# Reading the interface between a minibinder and a phasin

The target, a phasin protein from Acinetobacter: MPTQTHSNNTSKTYDAGDMVDAYSLAYEQMADTSVMLGAIANEFKRTKEYLSNVYNIPESCFNDLKRLIAISNTMIQESAEFNQAQEQKFEIEWEANKKAVSL

The starting minibinder, 92 residues long: MTPIQKFQSKLFKLALALFDAAVGTKAGFKQMVKDAEDEGDPDNKDDIKALKDMVRVIDILLLVLVIFAADNYVGDKKDAQDLTKKLELLLQ

Folding the sequences together gives this model.
Amino acid sequence: MPTQTHSNNTSKTYDAGDMVDAYSLAYEQMADTSVMLGAIANEFKRTKEYLSNVYNIPESCFNDLKRLIAISNTMIQESAEFNQAQEQKFEIEWEANKKAVSL
Amino acid sequence: MTPIQKFQSKLFKLALALFDAAVGTKAGFKQMVKDAEDEGDPDNKDDIKALKDMVRVIDILLLVLVIFAADNYVGDKKDAQDLTKKLELLLQ
Repeated sequence: MPTQTHSNNTSKTYDAGDMVDAYSLAYEQMADTSVMLGAIANEFKRTKEYLSNVYNIPESCFNDLKRLIAISNTMIQESAEFNQAQEQKFEIEWEANKKAVSL
Repeated sequence: MTPIQKFQSKLFKLALALFDAAVGTKAGFKQMVKDAEDEGDPDNKDDIKALKDMVRVIDILLLVLVIFAADNYVGDKKDAQDLTKKLELLLQ
């Protein structure tokens, strides 16, 4: 059993590397979700073009769904950018901490 | 709440608001499917499929929104109840 003498410290047991890992994972999850939304937007566009040519469907139905997909994509992009910015911030802190330790 | 938790709470609430709006839009397309099926015209087969594909697009969007909301959940009991209700709706 390895010794973990500082595992009970709440604020002092995290380090910048732990934060980099957490935000990197969150960024990757948001990036994957964005790819899925892109596929959804493409399928929406294709199906809308078919239905517009064959059926007399009120344009408001398409516009509402188009807007919902667009707002969802913006929301997820904002989350991805935030997570990436936080990852970069803690990566700088991690490098600085490594330097201080190797004195 | 920390500033990060405040941001996540905002995204959680927006995701569930978008979920509710998308459910309403889904109901409209489902009614169109039902009306087209009730006509019983075999020439409408491709049209019914396209309307069902639009419902599928919305279902995937609803799933994305629930997953995104869950990723931004900050521990509020009411938010957990709201999310559970959305999950139950999706799994029907």

The site was a long, mostly hydrophobic helical surface. The binder's first helix lay against target Phe82, Met75, Leu68 and Phe62, while its second ran past target Tyr50, Phe44, Ile40 and Met30. The structures and changes in binding all came from computation, not experiment. A script chose the substitutions and applied them to the working design, meaning the best so far.

## Design 1

Ala22Ser + Met54Phe brought a large predicted loss. Binder Met54, on the second helix, had nestled among target Phe44, Thr47, Lys48, Phe62 and Leu65, while Ala22, on the first, only grazed target Leu68. A rigid ring may not fit where flexible methionine did, but no reliable complex emerged to show it.

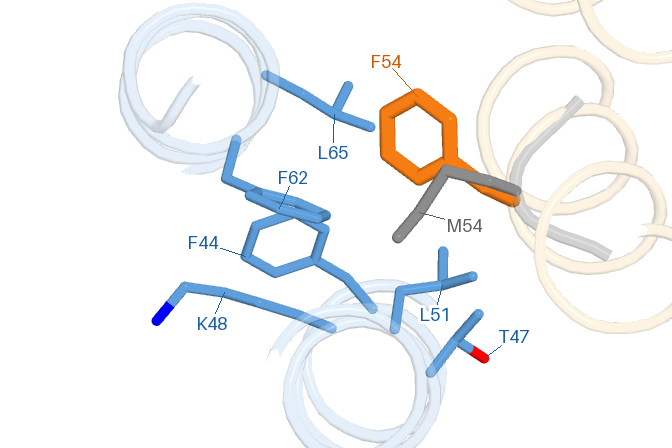
Met54Phe is overlaid on the earlier pose near target Phe44 and Phe62, with the old side chain gray, the new orange and target residues blue. The close-ups each come from a single predicted structure, whose polar contacts are dashed; only those that persist from model to model count as bonds in the text.

## Design 2

Ile60Gly ranked far higher and became the working design. On the second helix, isoleucine had rested against target Ile40, which glycine hardly reached, and binder Val57 now gained contact with target Phe44. Glycine usually costs a helix stability, but removing bulk here may have let the surfaces settle together.

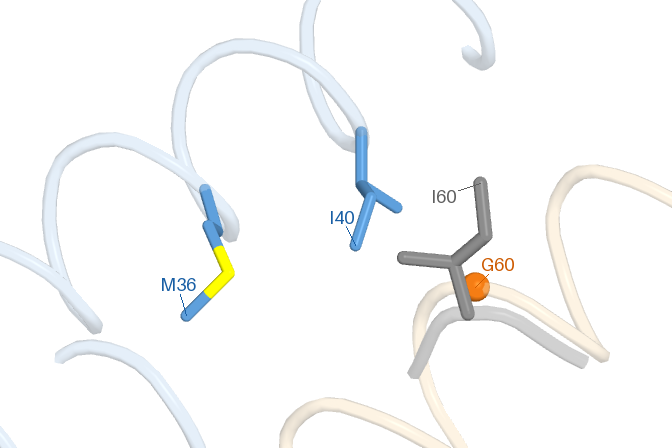
Ile60Gly is shown beside target Met36 and Ile40.

## Design 3

With Phe12Arg + Asp71Asn, predicted binding was weaker. Binder position 12 had no consistent partner before or after, and position 71 still leaned on target Met30. Far away, binder Met32 lost target Cys61, but the local contacts offered no explanation.

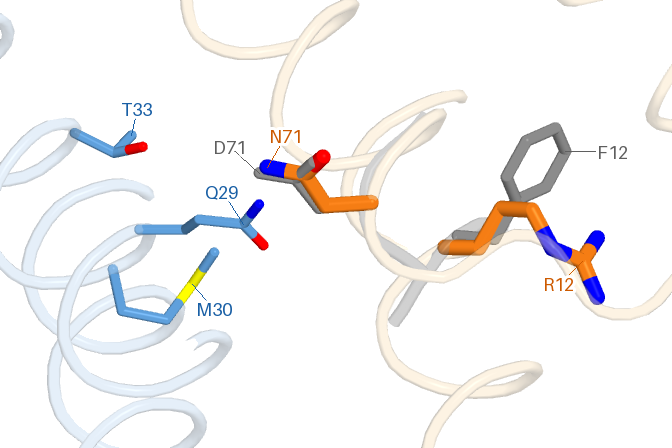
Phe12Arg + Asp71Asn appears with target Gln29, Met30 and Thr33.

## Design 4

Leu65Tyr + Val74Leu ranked lower. Binder Leu65 had only brushed target Ser72 and Met75. Tyrosine pressed against both, and hydrogen-bonded to that serine and the backbone of target Leu68, while loop position 74 stayed unengaged. Binder Val64 gained target Thr33, but binder Ala15 and Ala21 lost their contacts, so accommodating the ring may have cost the first helix its fit.

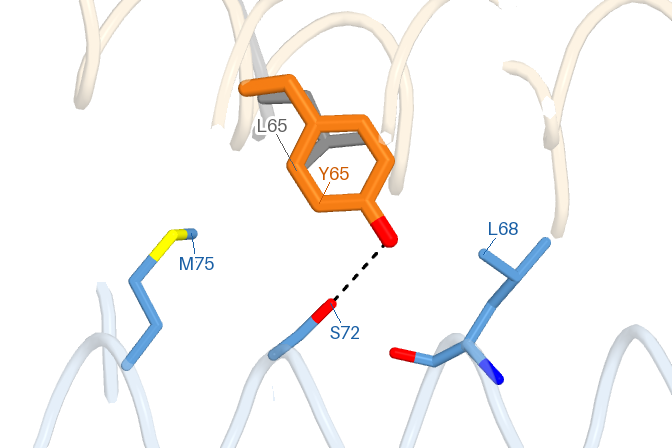
Leu65Tyr is drawn with target Leu68, Ser72 and Met75.

## Design 5

Met32Val + Leu51Val was predicted to bind much more weakly. Binder position 32 let go of target Cys61, and binder position 51 kept only a faint touch on the target's own Leu51. Valine is shorter and less suited to helices, and either property could have mattered at either position.

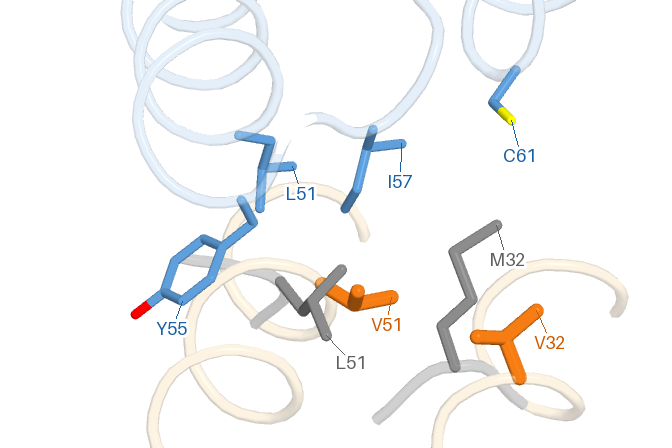
Met32Val + Leu51Val appears near target Leu51, Tyr55, Ile57 and Cys61.

## Design 6

Ala15Leu + Phe29Tyr ranked far lower. On the first helix, Ala15 had met target Met75, and Phe29 had met target Phe62. The variant could not be placed with confidence, so crowding by leucine or burial of tyrosine's hydroxyl remained guesses.

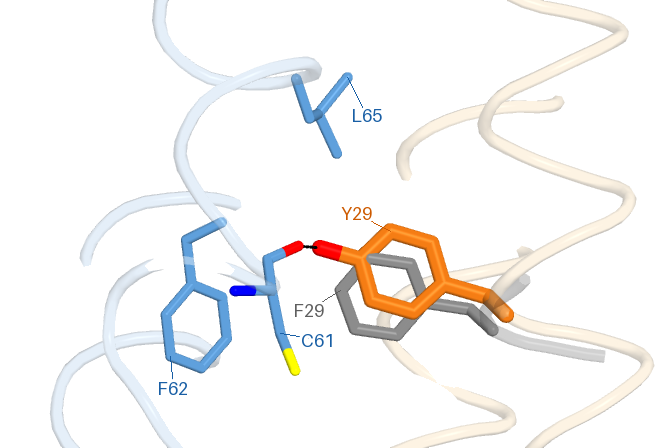
Phe29Tyr is shown with target Cys61, Phe62 and Leu65.

## Design 7

For Ala21Phe + Leu61Met, the predicted loss was large. Binder position 21 kept target Leu68 and added target Asp64. On the second helix, Leu61 had skimmed a largely hydrophobic patch, where methionine now pressed on target Leu37 and Leu68. Binder Ile4 and Leu18 gained partners too, so the contacts did not account for the loss.

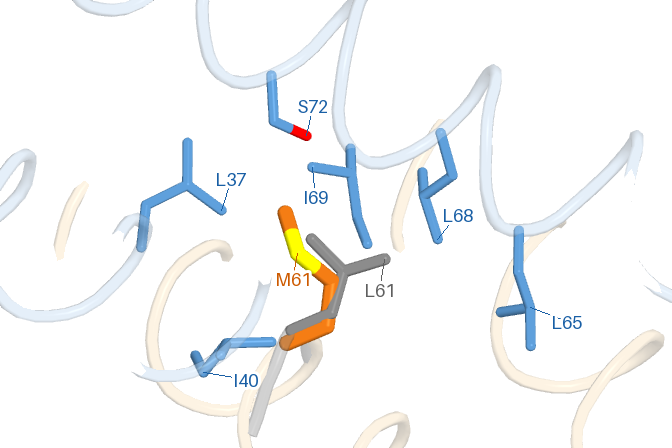
Leu61Met is drawn among target Leu37, Ile40, Leu65 and Leu68.

## Design 8

Met32Leu left predicted binding about the same and was not kept. Binder Met32 had lain against target Cys61, which leucine scarcely touched. That contact therefore seemed dispensable, and its loss alone probably did not explain design 5.

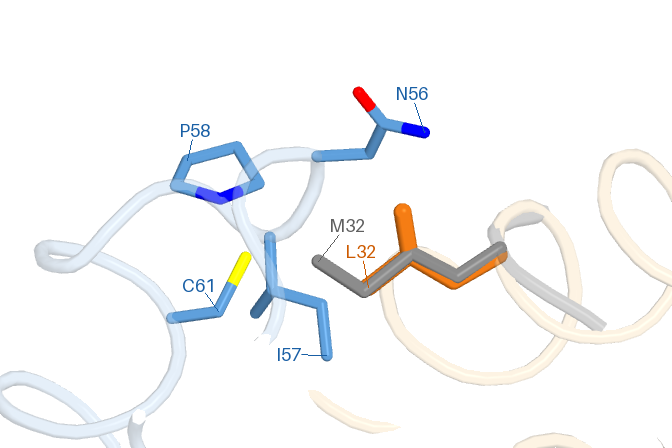
Met32Leu appears beside target Ile57, Pro58 and Cys61.

## Design 9

Ala22Leu + Leu61Trp made predicted binding much weaker. Both original binder residues had lightly touched target Leu68, from different helices. Enlarging them together may have overfilled that space, although there was no trustworthy structure to check.

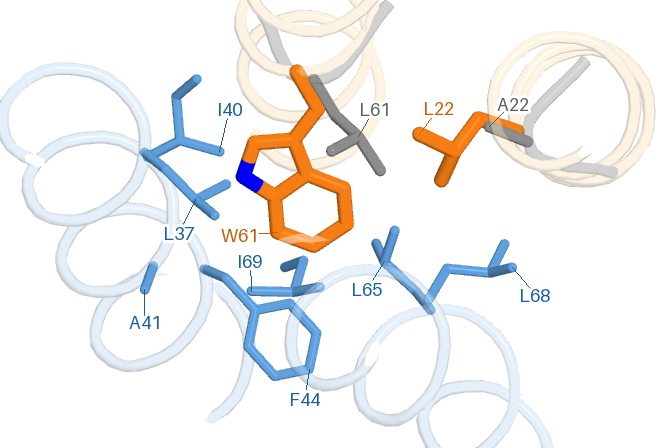
Ala22Leu + Leu61Trp is overlaid on the earlier pose near target Leu37, Ile40, Phe44 and Leu68.

## Design 10

Leu18Phe + Met32Ala ranked far lower. Binder Leu18 had fitted against target Ile71 and Met75, and binder Met32 against target Cys61. No dependable arrangement was found for the variant. Design 8 made the ring a plausible suspect, but alanine cut position 32 back much further than leucine had.

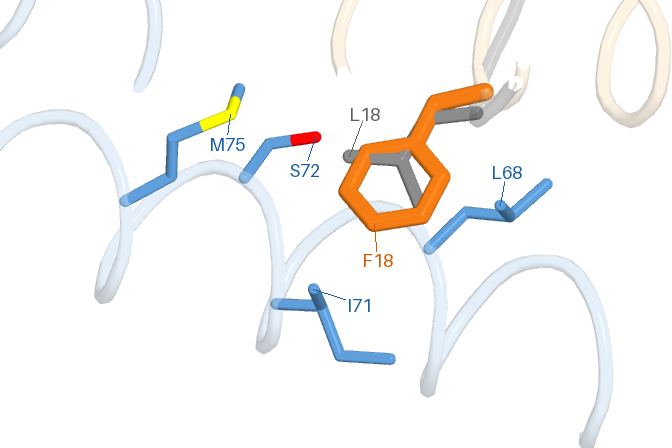
Leu18Phe is shown with target Leu68, Ile71, Ser72 and Met75.

## Design 11

Ala21Leu + Tyr73Gln ranked about level, and the working design stood. Leucine met target Leu68 as alanine had, while binder loop position 73 had no lasting contact either way. Position 21 apparently had room for more than a methyl group.

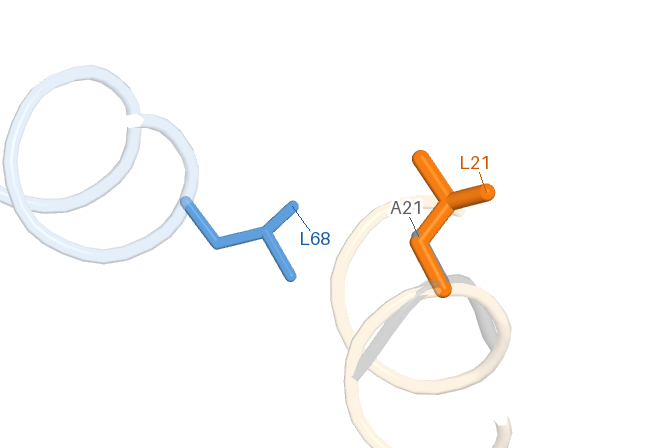
Ala21Leu is drawn beside target Leu68.

## Design 12

Ile4Val + Phe7Tyr gave a predicted gain, and both substitutions were carried forward. These positions, early in the first helix, lay against target Phe82 before and after. A smaller branched residue and a more polar ring may have suited this end of the site, but the unchanged contacts did not reveal which helped.

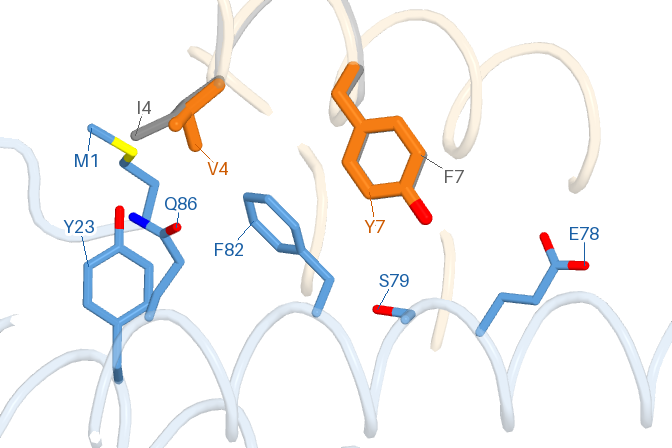
Ile4Val + Phe7Tyr appears with target Tyr23, Glu78, Phe82 and Gln86.

## Design 13

Leu11Ala + Leu18Lys was predicted to bind more weakly. Binder position 11 went from grazing target Met75 to resting on it. Position 18 exchanged target Ile71 and Met75 for a salt bridge to target Asp64 and contact with target Leu68 and the like-charged Arg67. Binder Asp71 also lost target Gln29. The salt bridge may not have repaid the repulsion and the lost hydrophobic packing.

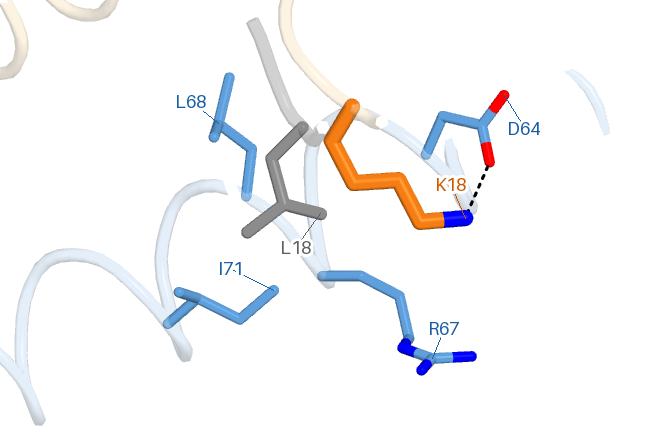
Leu18Lys is shown near target Asp64, Arg67, Leu68 and Ile71, with the old binder overlaid on the new pose.

## Design 14

With Asp47Leu + Asp71Leu, predicted binding was stronger, and this became the working design. At one end of the second helix, position 47 traded a hydrogen bond to target Tyr50 for one from its backbone to target Tyr55, against which it still lay. At the other, position 71 kept target Gln29 and Met30. Leucine probably suited the ring and the methionine better than a charge that is costly to bury, though neither substitution was tested alone.

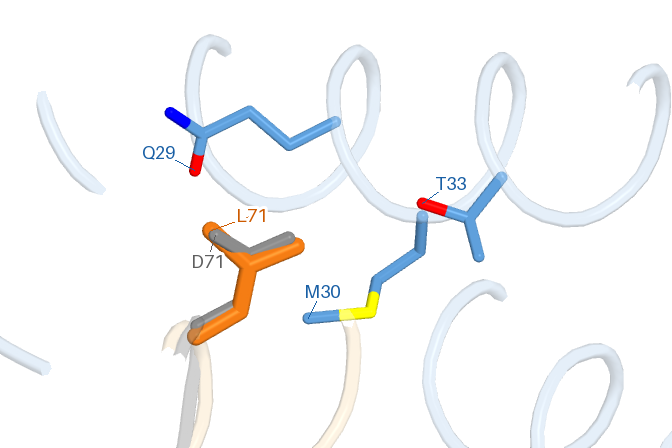
Asp71Leu is drawn with target Gln29, Met30 and Thr33.

## Design 15

Gln8Val + Val57Ile made little difference to the ranking and was set aside. Binder position 8 lost target Met1, while position 57 added target Thr47 to its contacts with target Glu43 and Phe44. The effects may have cancelled, or both may have been small.

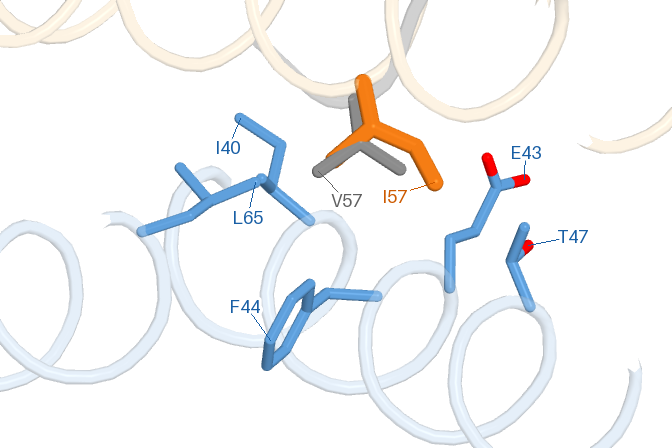
Val57Ile appears beside target Glu43, Phe44 and Thr47.

## Design 16

Val64Trp + Asn72Trp produced a predicted loss. Binder Trp64 kept valine's partners, target Met36 and Ile40, reached as far as target Ile76, and hydrogen-bonded to the backbone of target Thr33. Binder Trp72 firmed up faint contacts with target Met30 and Ser79 and added target Phe82. However, binder Gln8, Phe68 and Leu71 lost contacts, suggesting that the big rings displaced existing packing.

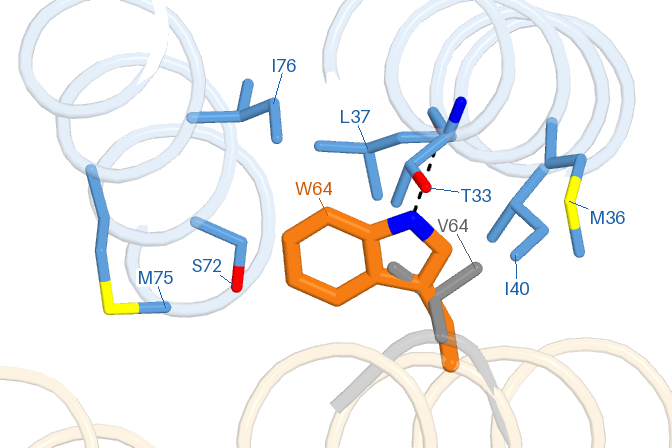
Val64Trp is shown among target Thr33, Met36, Ile40 and Ile76.

## Design 17

After Ala50Gly + Met54Ile, predicted binding was essentially unchanged, so the working design remained. Glycine largely gave up target Tyr50 and Leu51. Isoleucine held target Phe44, Thr47 and Phe62 but released target Lys48 and Leu65. Binder Gln8 and Leu51 also lost contacts, perhaps offset as binder Asp46 and Leu47 reached target Tyr55 and Ile57, respectively.

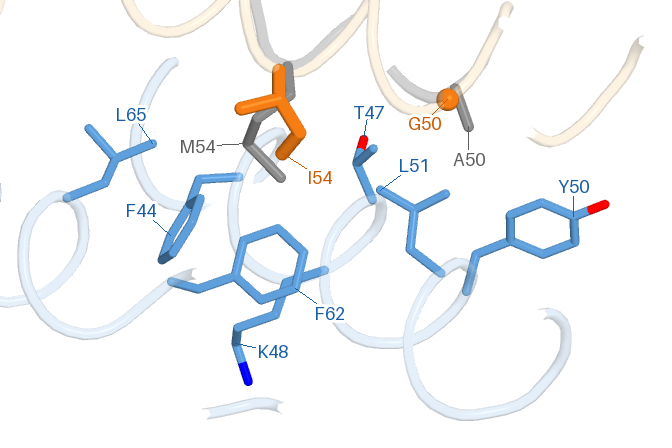
Ala50Gly + Met54Ile is drawn with target Phe44, Thr47, Tyr50, Leu51 and Phe62.

## The final design and what the target wants

Design 14 was the overall best. It combined Ile4Val + Phe7Tyr + Asp47Leu + Ile60Gly + Asp71Leu, ranked far higher than the start, and had a confidently predicted interface.

Its sequence: MTPVQKYQSKLFKLALALFDAAVGTKAGFKQMVKDAEDEGDPDNKDLIKALKDMVRVIDGLLLVLVIFAALNYVGDKKDAQDLTKKLELLLQ

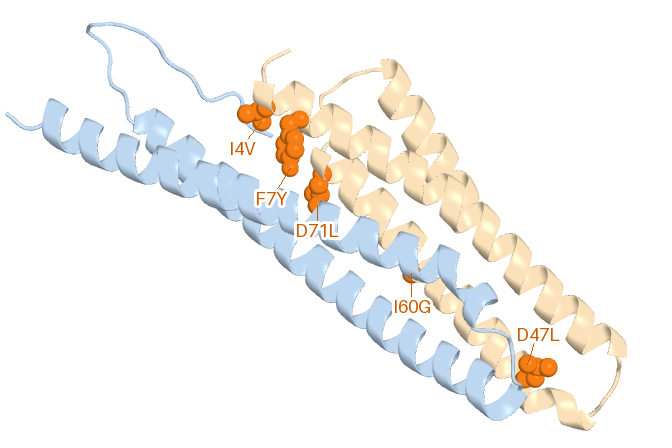
The final complex shows the target in pale blue and the binder in pale orange, with side chains that differ from the start as orange spheres.

The predictions favored a long hydrophobic face with carefully sized side chains. On the binder's first helix, that meant valine and tyrosine at 4 and 7 against target Phe82, Leu14, Ala15 and Leu18 around target Met75, and Phe29 against target Phe62. On the second, it meant methionine or perhaps isoleucine at 54 beside target Phe44, modest aliphatic residues at 51, 57, 58 and 64, and Phe68 between target Met30 and Met75. Leucines were preferred to aspartates at 47 and 71 as a pair, and glycine at 60 gave the only predicted gain traceable to a single substitution.

The predictions disfavored designs with new aromatic bulk at binder positions 18, 21, 54, 61, 64, 65 or 72, a charge at 18, or valines at 32 and 51, although each warning came from paired substitutions. Extra contacts, hydrogen bonds and even a salt bridge did not ensure a higher rank. What seemed to count was letting both helices lie comfortably against the target.